Target, a DNA-binding protein from a Type I restriction-modification cluster in an Acidisoma species: MLLSMARQPAYVLGRRWDILEWNRAAAAVFGDYGRLEGDARNIMHMVFANPQHRAKVVDWDTLAPIALANFRADSVRFAGDPDFERLISLLRTTSSEFETLWSRHEVSSSIAGFKRIDQPEVGRMVFEYTRLAVLDNSDLKLVIYTPMREENTAAKLDRLLQEP

Starting minibinder, 90 residues: HRLTHSELVAAVLDIVREVYPGPFRVTVEIDGDDDDDDDDDDTITIIIEMPASLAEIFAILYRIAEALRRQRRLFRHPNFQLIFKRIPAR

Modelled complex:
Amino acid sequence: MLLSMARQPAYVLGRRWDILEWNRAAAAVFGDYGRLEGDARNIMHMVFANPQHRAKVVDWDTLAPIALANFRADSVRFAGDPDFERLISLLRTTSSEFETLWSRHEVSSSIAGFKRIDQPEVGRMVFEYTRLAVLDNSDLKLVIYTPMREENTAAKLDRLLQEP
Amino acid sequence: HRLTHSELVAAVLDIVREVYPGPFRVTVEIDGDDDDDDDDDDTITIIIEMPASLAEIFAILYRIAEALRRQRRLFRHPNFQLIFKRIPAR
């Protein structure tokens, strides 16, 4: 399924926002998720506890509170889940920013947003993204990024994908 | 110009019907942060329940995401969540 999105970075998230599956475009833009293990292959961990990822996110100060607010809105259905609570406990002890923002109890919901990334090889890229959820026993979310006109993002993505 | 709650729901349902011809149920939940003066901060959650396998739902999610992006008023609505839920096939 993700293969049909060759020019759109995309990934599938689990209930805790673990990254379960991703396409080549996502790895090329955001980094090789395959080298991450356990709790590190997780959106909240990447936002708050991964300095290399943080350095790429141009608007981190604005986006991190928004990402956490969306995560908290999703998390309500999983109150009491031991795996979920372990992740939260880990992040609260690992990141003072996560602890501060988590303590505010803010929630937000949006299916769309924008993200600017300073990619090491090609420079700044600008994406729109859409997040859609499927609630069932797997509780999956699909996130799809679309290059915007700004910064010639589509052409930069093509350069990254021309490999090796 | 911002869509009303009912206009937003109607536009989303038109997209879902366009992409998925089968039957589905709709639940709309409105959750206000409450300062009372502040309907614009209400969060609308639209839940679409369909009798489809997980694989079938993922097959249409991409098409729904693309259709949402083409409708800029809808795509950029700040307080809106769209959730798909499986129900058992009959």
């Amino acid at each position: 399924m993700l293969l049909s999105m060759a020019r759109q970075p995309a990934y599938v998230l689990g209930r805790r926002w673990d990254i379960l599956e991703w396409n080549r475009a996502a790895a090329a833009v955001f980094g090789d998720y395959g080298r991450l293990e356990g709790d590190a292959r997780n959106i909240m961990h990447m936002v708050f506890a991964n300095p290399q990822h943080r350095a790429k996110v141009v608007d981190w100060d604005t986006l991190a509170p928004i990402a956490l607010a969306n995560f908290r809105a999703d998390s309500v259905r999983f109150a009491g889940d031991p795996d979920f609570e372990r992740l939260i406990s880990l992040l609260r002890t690992t990141s003072s920013e996560f602890e501060t923002l988590w303590s505010r109890h803010e929630v937000s919901s949006s299916i769309a947003g924008f993200k600017r990334i300073d990619q090491p090889e090609v420079g700044r890229m600008v994406f729109e993204y859409t997040r859609l959820a499927v609630l069932d026993n797997s509780d999956l979310k699909l996130v799809i990024y679309t290059p915007m006109r700004e910064e010639n993002t589509a052409a930069k993505l093509d350069r990254l994908l021309q490999e090796p | 110009h911002r869509l009303t709650h009912s206009e937003l729901v109607a536009a989303v349902l038109d997209i879902v019907r366009e992409v998925y011809p089968g039957p589905f149920r709709v639940t709309v939940e409105i959750d206000g942060d409450d300062d009372d003066d502040d309907d614009d901060d209400d969060t609308i959650t639209i839940i679409i329940e369909m009798p489809a396998s997980l694989a079938e739902i993922f097959a249409i999610l991409y098409r729904i995401a693309e259709a949402l992006r083409r409708q800029r008023r809808l795509f950029r609505h700040p307080n809106f969540q769209l959730i798909f839920k499986r129900i058992p096939a009959r």

The site was a largely hydrophobic face of the target's sheet, including T130, L132, V134, L140 and L142, with acidic E128 and D136 nearby. The binder laid helix 2 across it, while its strand 3 made backbone hydrogen bonds to target S109, I111, A133 and L135. The structures and binding effects described here, however plausible, are predictions rather than measurements.

The first candidate, A59→D/L68→E, looked like a large step backward in predicted binding from the starting design, which served as the initial reference. In helix 2, A59 had grazed target M1, and L68 target I111 and L132. The variant could not be placed reliably. Charge beside hydrophobic residues was a likely cause, though neither substitution was tested alone.

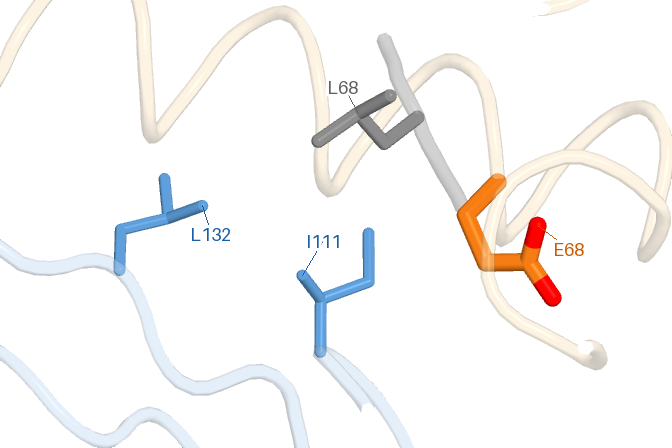
L68→E overlaid on the reference pose near target I111 and L132, with the old side chain gray, the new one orange and target residues blue. Here and below, any dashes link polar atoms that lie close in one sampled model; the text follows the consensus of the predictions, so the two can differ.

The predicted effect of F80→W/I83→A on binding was positive. In strand 3, W80 stayed against target I111 but lost the backbone bond to S109, while A83 touched target A133 as well as L135. Binder L82 gained a backbone bond to target A133, although helix 2 lost contacts with target V134 and Q8. Alanine may have let the strand settle closer, but its share could not be separated from tryptophan's. This became the reference.

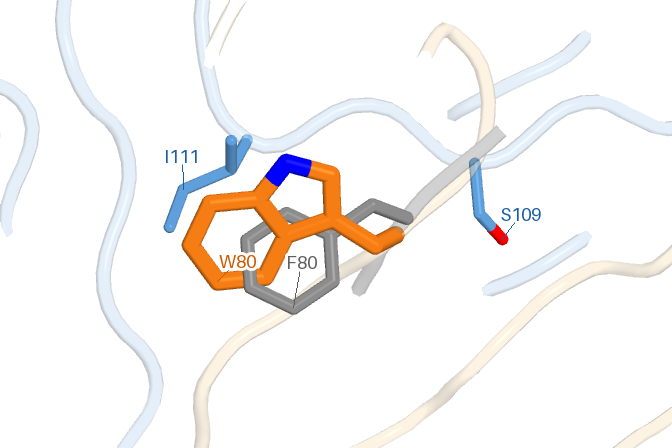
F80→W beside target S109 and I111.

For E66→W/L68→M, modelled binding showed a loss relative to the reference. In helix 2, W66 reached target T146, while binder R69 lost its hydrogen bond to that residue and M68 no longer brushed target L132. The indole may have crowded the arginine.

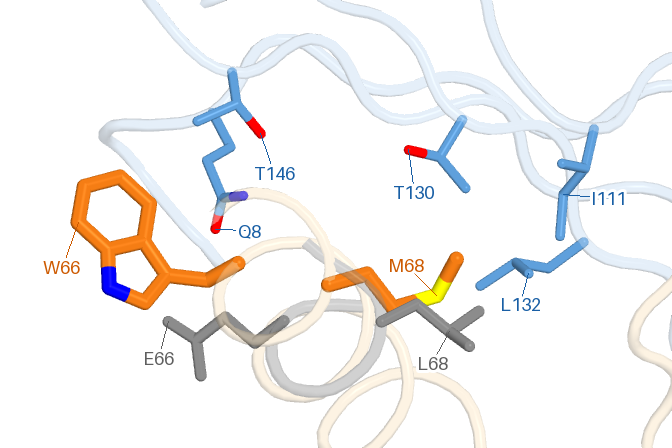
E66→W/L68→M with target Q8, I111, T130, L132 and T146.

Honestly, E66→D/L68→H looked like a major setback in the prediction. No dependable pose emerged, so there were no new contacts to inspect. Binder L68 had lain lightly against target I111, T130 and L132, and a polar ring probably suited that patch poorly, though the shorter acid at 66 could also have contributed.

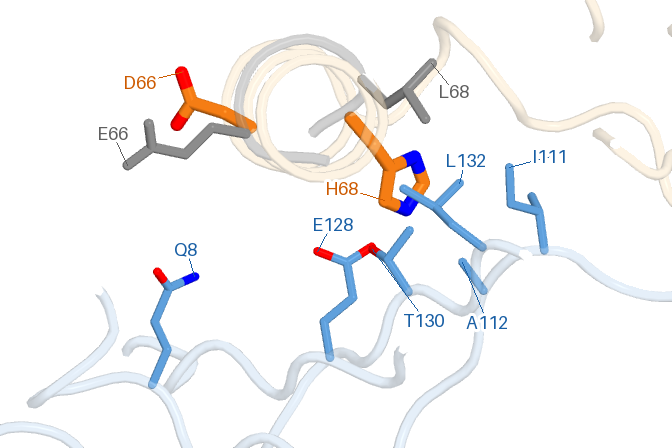
E66→D/L68→H overlaid on the reference pose near target Q8, I111, T130 and L132.

The computed effect of F84→L/R86→Y was neutral, and the reference stood. L84 preserved strand 3's backbone bonds to target A133 and L135, which evidently did not require a ring. Y86 exchanged a salt bridge with target D136 for packing against V134 and D136, possibly an even trade.

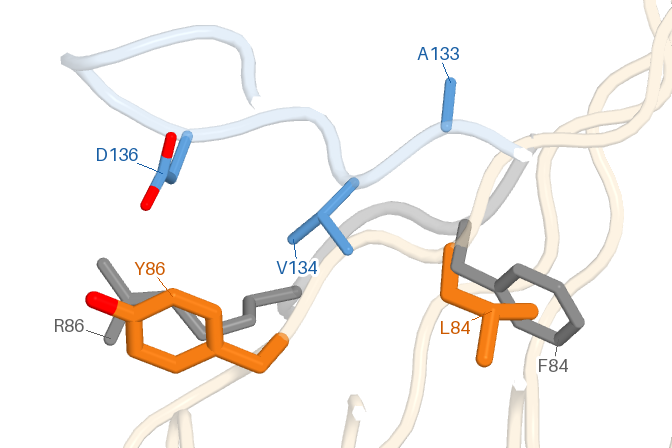
F84→L/R86→Y beside target A133, V134 and D136.

With I47→K/R69→M, predicted binding fell far below the reference. K47 in strand 2 still touched target L135, but brought a charge to a hydrophobic neighbour. M69 in helix 2 gave up the hydrogen bond to target T146 and lay against E128, Y129 and T130, while binder R72 lost its salt bridge to target E128. Either the new charge or the lost polar contacts could have been responsible.

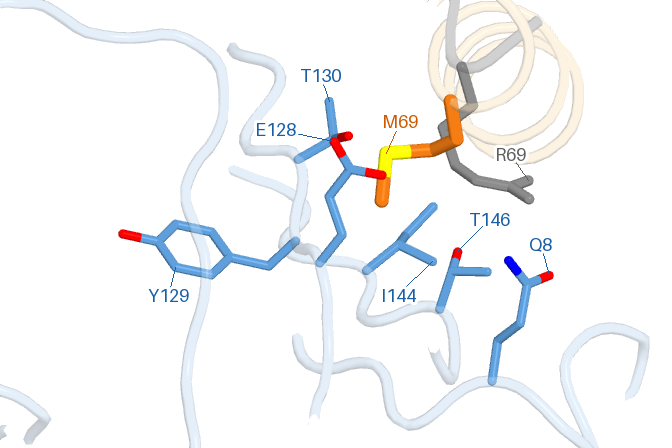
R69→M near target E128, Y129, T130 and T146.

The Q81→I candidate looked like a wash in the model and was not kept. Either side chain rested against target S109 from strand 3, and a small polar partner presumably offered little reward for extra hydrophobicity.

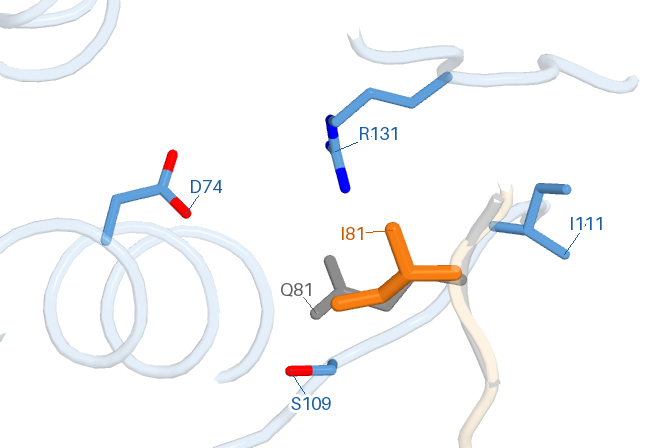
Q81→I with target D74, S109, I111 and R131.

The effect of F58→L on predicted binding was negative. From helix 2, the phenyl ring had reached target M1, V12, V134, L140 and L142, whereas leucine only skimmed V134 and L140. Hydrophobic character alone seemed insufficient without the bulk to fill this pocket.

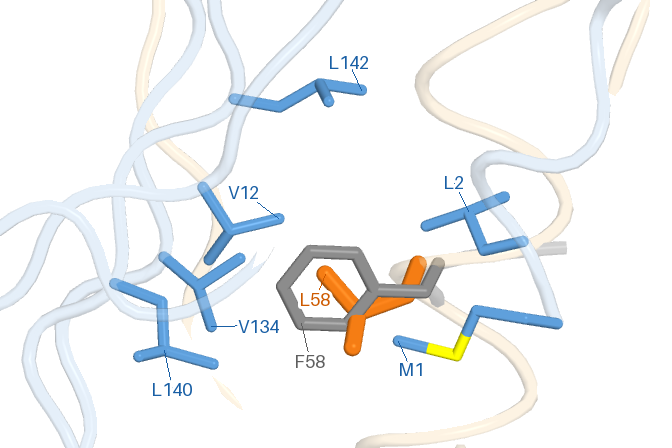
F58→L among target M1, V12, V134, L140 and L142.

Binding was next computed for Y62→F, and the result was a gain over the reference. The helix 2 tyrosine had leaned on target M5, whereas phenylalanine settled among target L3, A6, A10, L142 and I144. Removing the hydroxyl probably let the ring enter this nonpolar pocket without burying an unpaired polar group. The substitution was carried forward.

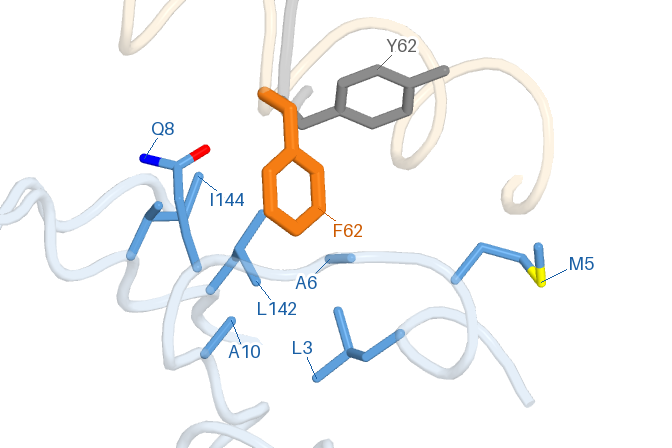
Y62→F with target L3, M5, A6, A10, L142 and I144.

The F75→R/R86→P candidate looked like an improvement in the prediction. In helix 3, R75 replaced packing against target I111 and A112 with a salt bridge to E128. In strand 3, P86 surrendered the salt bridge to target D136 but stayed in contact with it. Binder N79 also gained a backbone bond to target S109. The new charge pair and a stiffer backbone at proline were both plausible contributors, and both substitutions entered the reference.

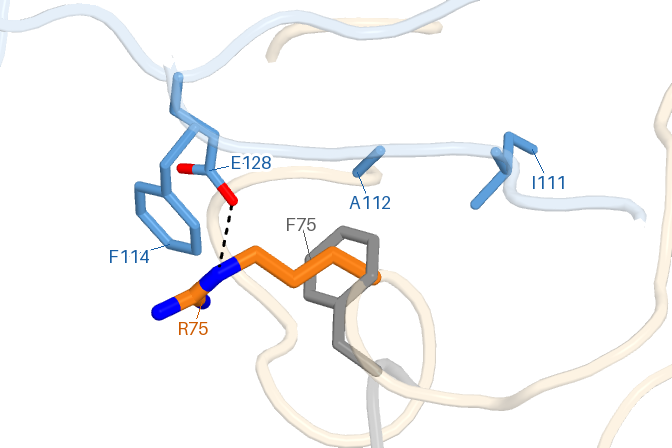
F75→R near target I111, A112, F114 and E128.

The modelled effect of D33→P was neutral, so it was left out. This binder loop position made no lasting contact with the target before or after.

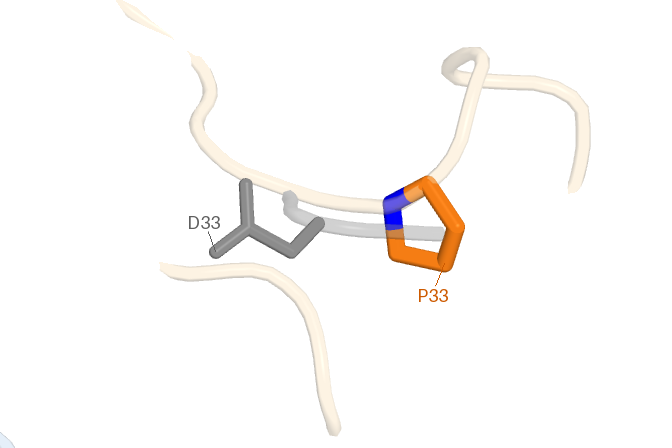
D33→P, with no target residue close enough to be drawn.

For T43→I/L61→M, expected binding was on a par with the reference, which was retained. I43 in strand 2 met target S108 and S109, and M61 in helix 2 added target V134 to its neighbours L132 and L142. Losses elsewhere, including the contact of binder L54 with target D136, may have offset these gains.

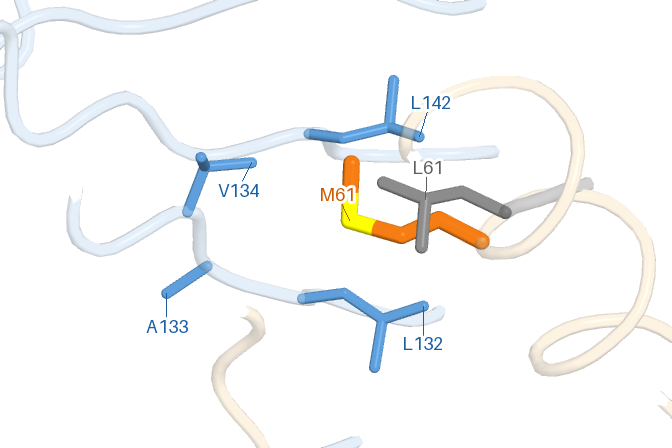
L61→M beside target L132, A133, V134 and L142.

Honestly, A55→G looked like a wash in predicted binding, and alanine stayed. Both residues only grazed target L2 from helix 2, so the methyl group apparently contributed little.

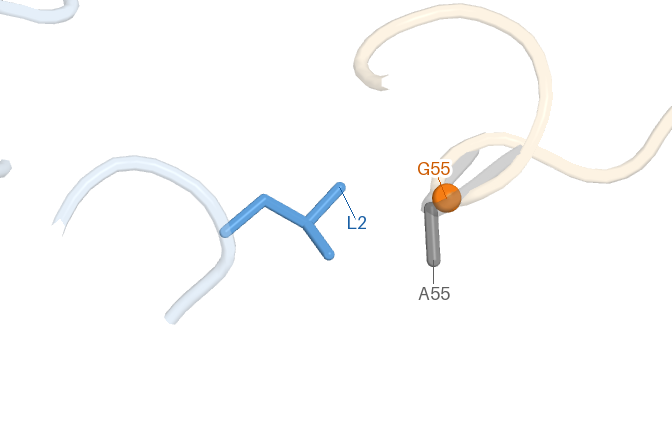
A55→G near target L2.

The computed effect of S6→R/Q81→E was neutral, leaving the reference unchanged. Position 6 in helix 1 had no persistent target contact. E81 kept the hydrogen bond that glutamine made to target S109 in this reference, and its approach to the like charge of target D74 brought no evident net penalty.

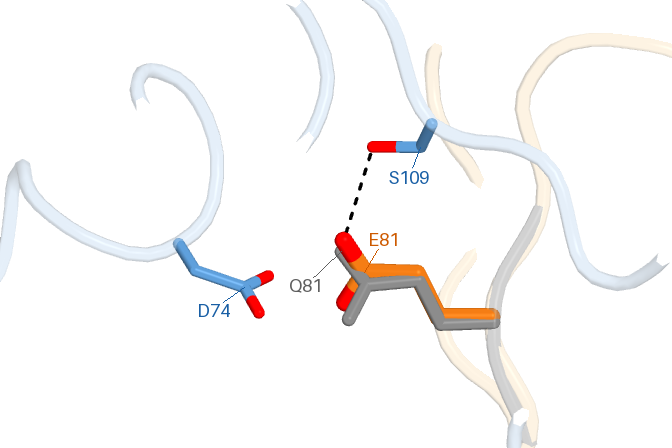
Q81→E beside target D74 and S109.

Modelled binding for L68→W came out far below the reference. The pose shifted, tryptophan made only glancing contact with target T130, and binder L54, F58 and F62 lost their respective contacts with target D136, L2 and L3. The indole seemed too large for the space and likely displaced helix 2. Leucine's light contacts had apparently not meant there was room to spare.

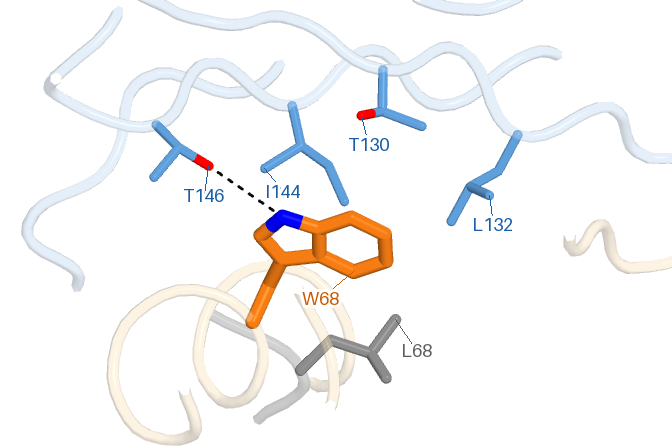
L68→W near target T130, L132, I144 and T146, with the old binder overlaid on the new pose.

The A83→I/F84→Y candidate looked like a large step backward in the model. Both strand 3 positions kept their interactions with target A133 and L135, so the local contacts did not explain the drop. Elsewhere, binder I47, L54 and R69 came away from target L135, D136 and E128, respectively. Renewed bulk at 83 or the hydroxyl at 84 may have disturbed the fit.

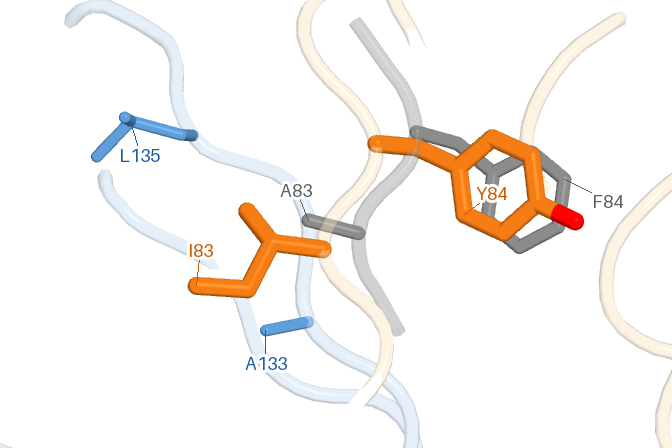
A83→I/F84→Y beside target A133 and L135.

The predicted effect of T43→I/Q81→E was neutral, and neither substitution was adopted. I43 again lay against target S108 and S109, while E81 lost its hold on S109 and sat near target D74. New hydrogen bonds from binder N79 and W80 to target S109 may have compensated.

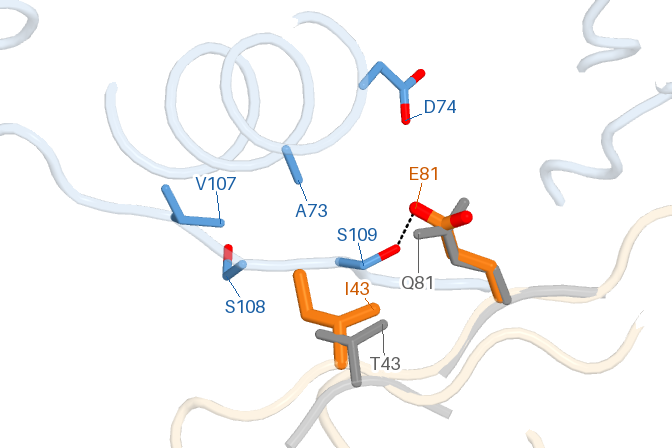
T43→I/Q81→E with target D74, S108 and S109.

The best design overall combined F80→W/I83→A, Y62→F and F75→R/R86→P. It had a confidently modelled interface and was predicted to bind far better than the start.

Final sequence: HRLTHSELVAAVLDIVREVYPGPFRVTVEIDGDDDDDDDDDDTITIIIEMPASLAEIFAILFRIAEALRRQRRLRRHPNWQLAFKPIPAR

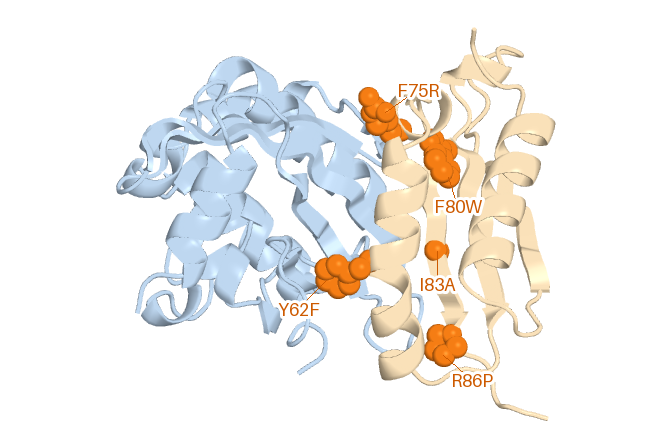
The final complex, with the target pale blue, the binder pale orange and side chains that differ from the start as orange spheres.

Against this target, the predictions favored a hydrophobic helix face beside a backbone-paired strand. On the binder's helix, that meant a full aromatic ring at 58, phenylalanine over tyrosine at 62, an aliphatic residue at 61 and leucine at 68. The favored design also placed arginines at 69 and 75 near target E128, although neither was tested in isolation. Binder residues 79 to 84 supplied backbone bonds to target S109, A133 and L135, with tryptophan at 80 and alanine at 83 preferred as a pair, and P86 favored together with R75.

The predictions argued against shrinking binder F58 to leucine or enlarging L68 to tryptophan. Every other replacement of L68 also belonged to a losing pair, and I47→K/R69→M and A83→I/F84→Y were strongly disfavored. The substitutions tried at binder positions 6, 33, 43, 55 and 81 made little predicted difference.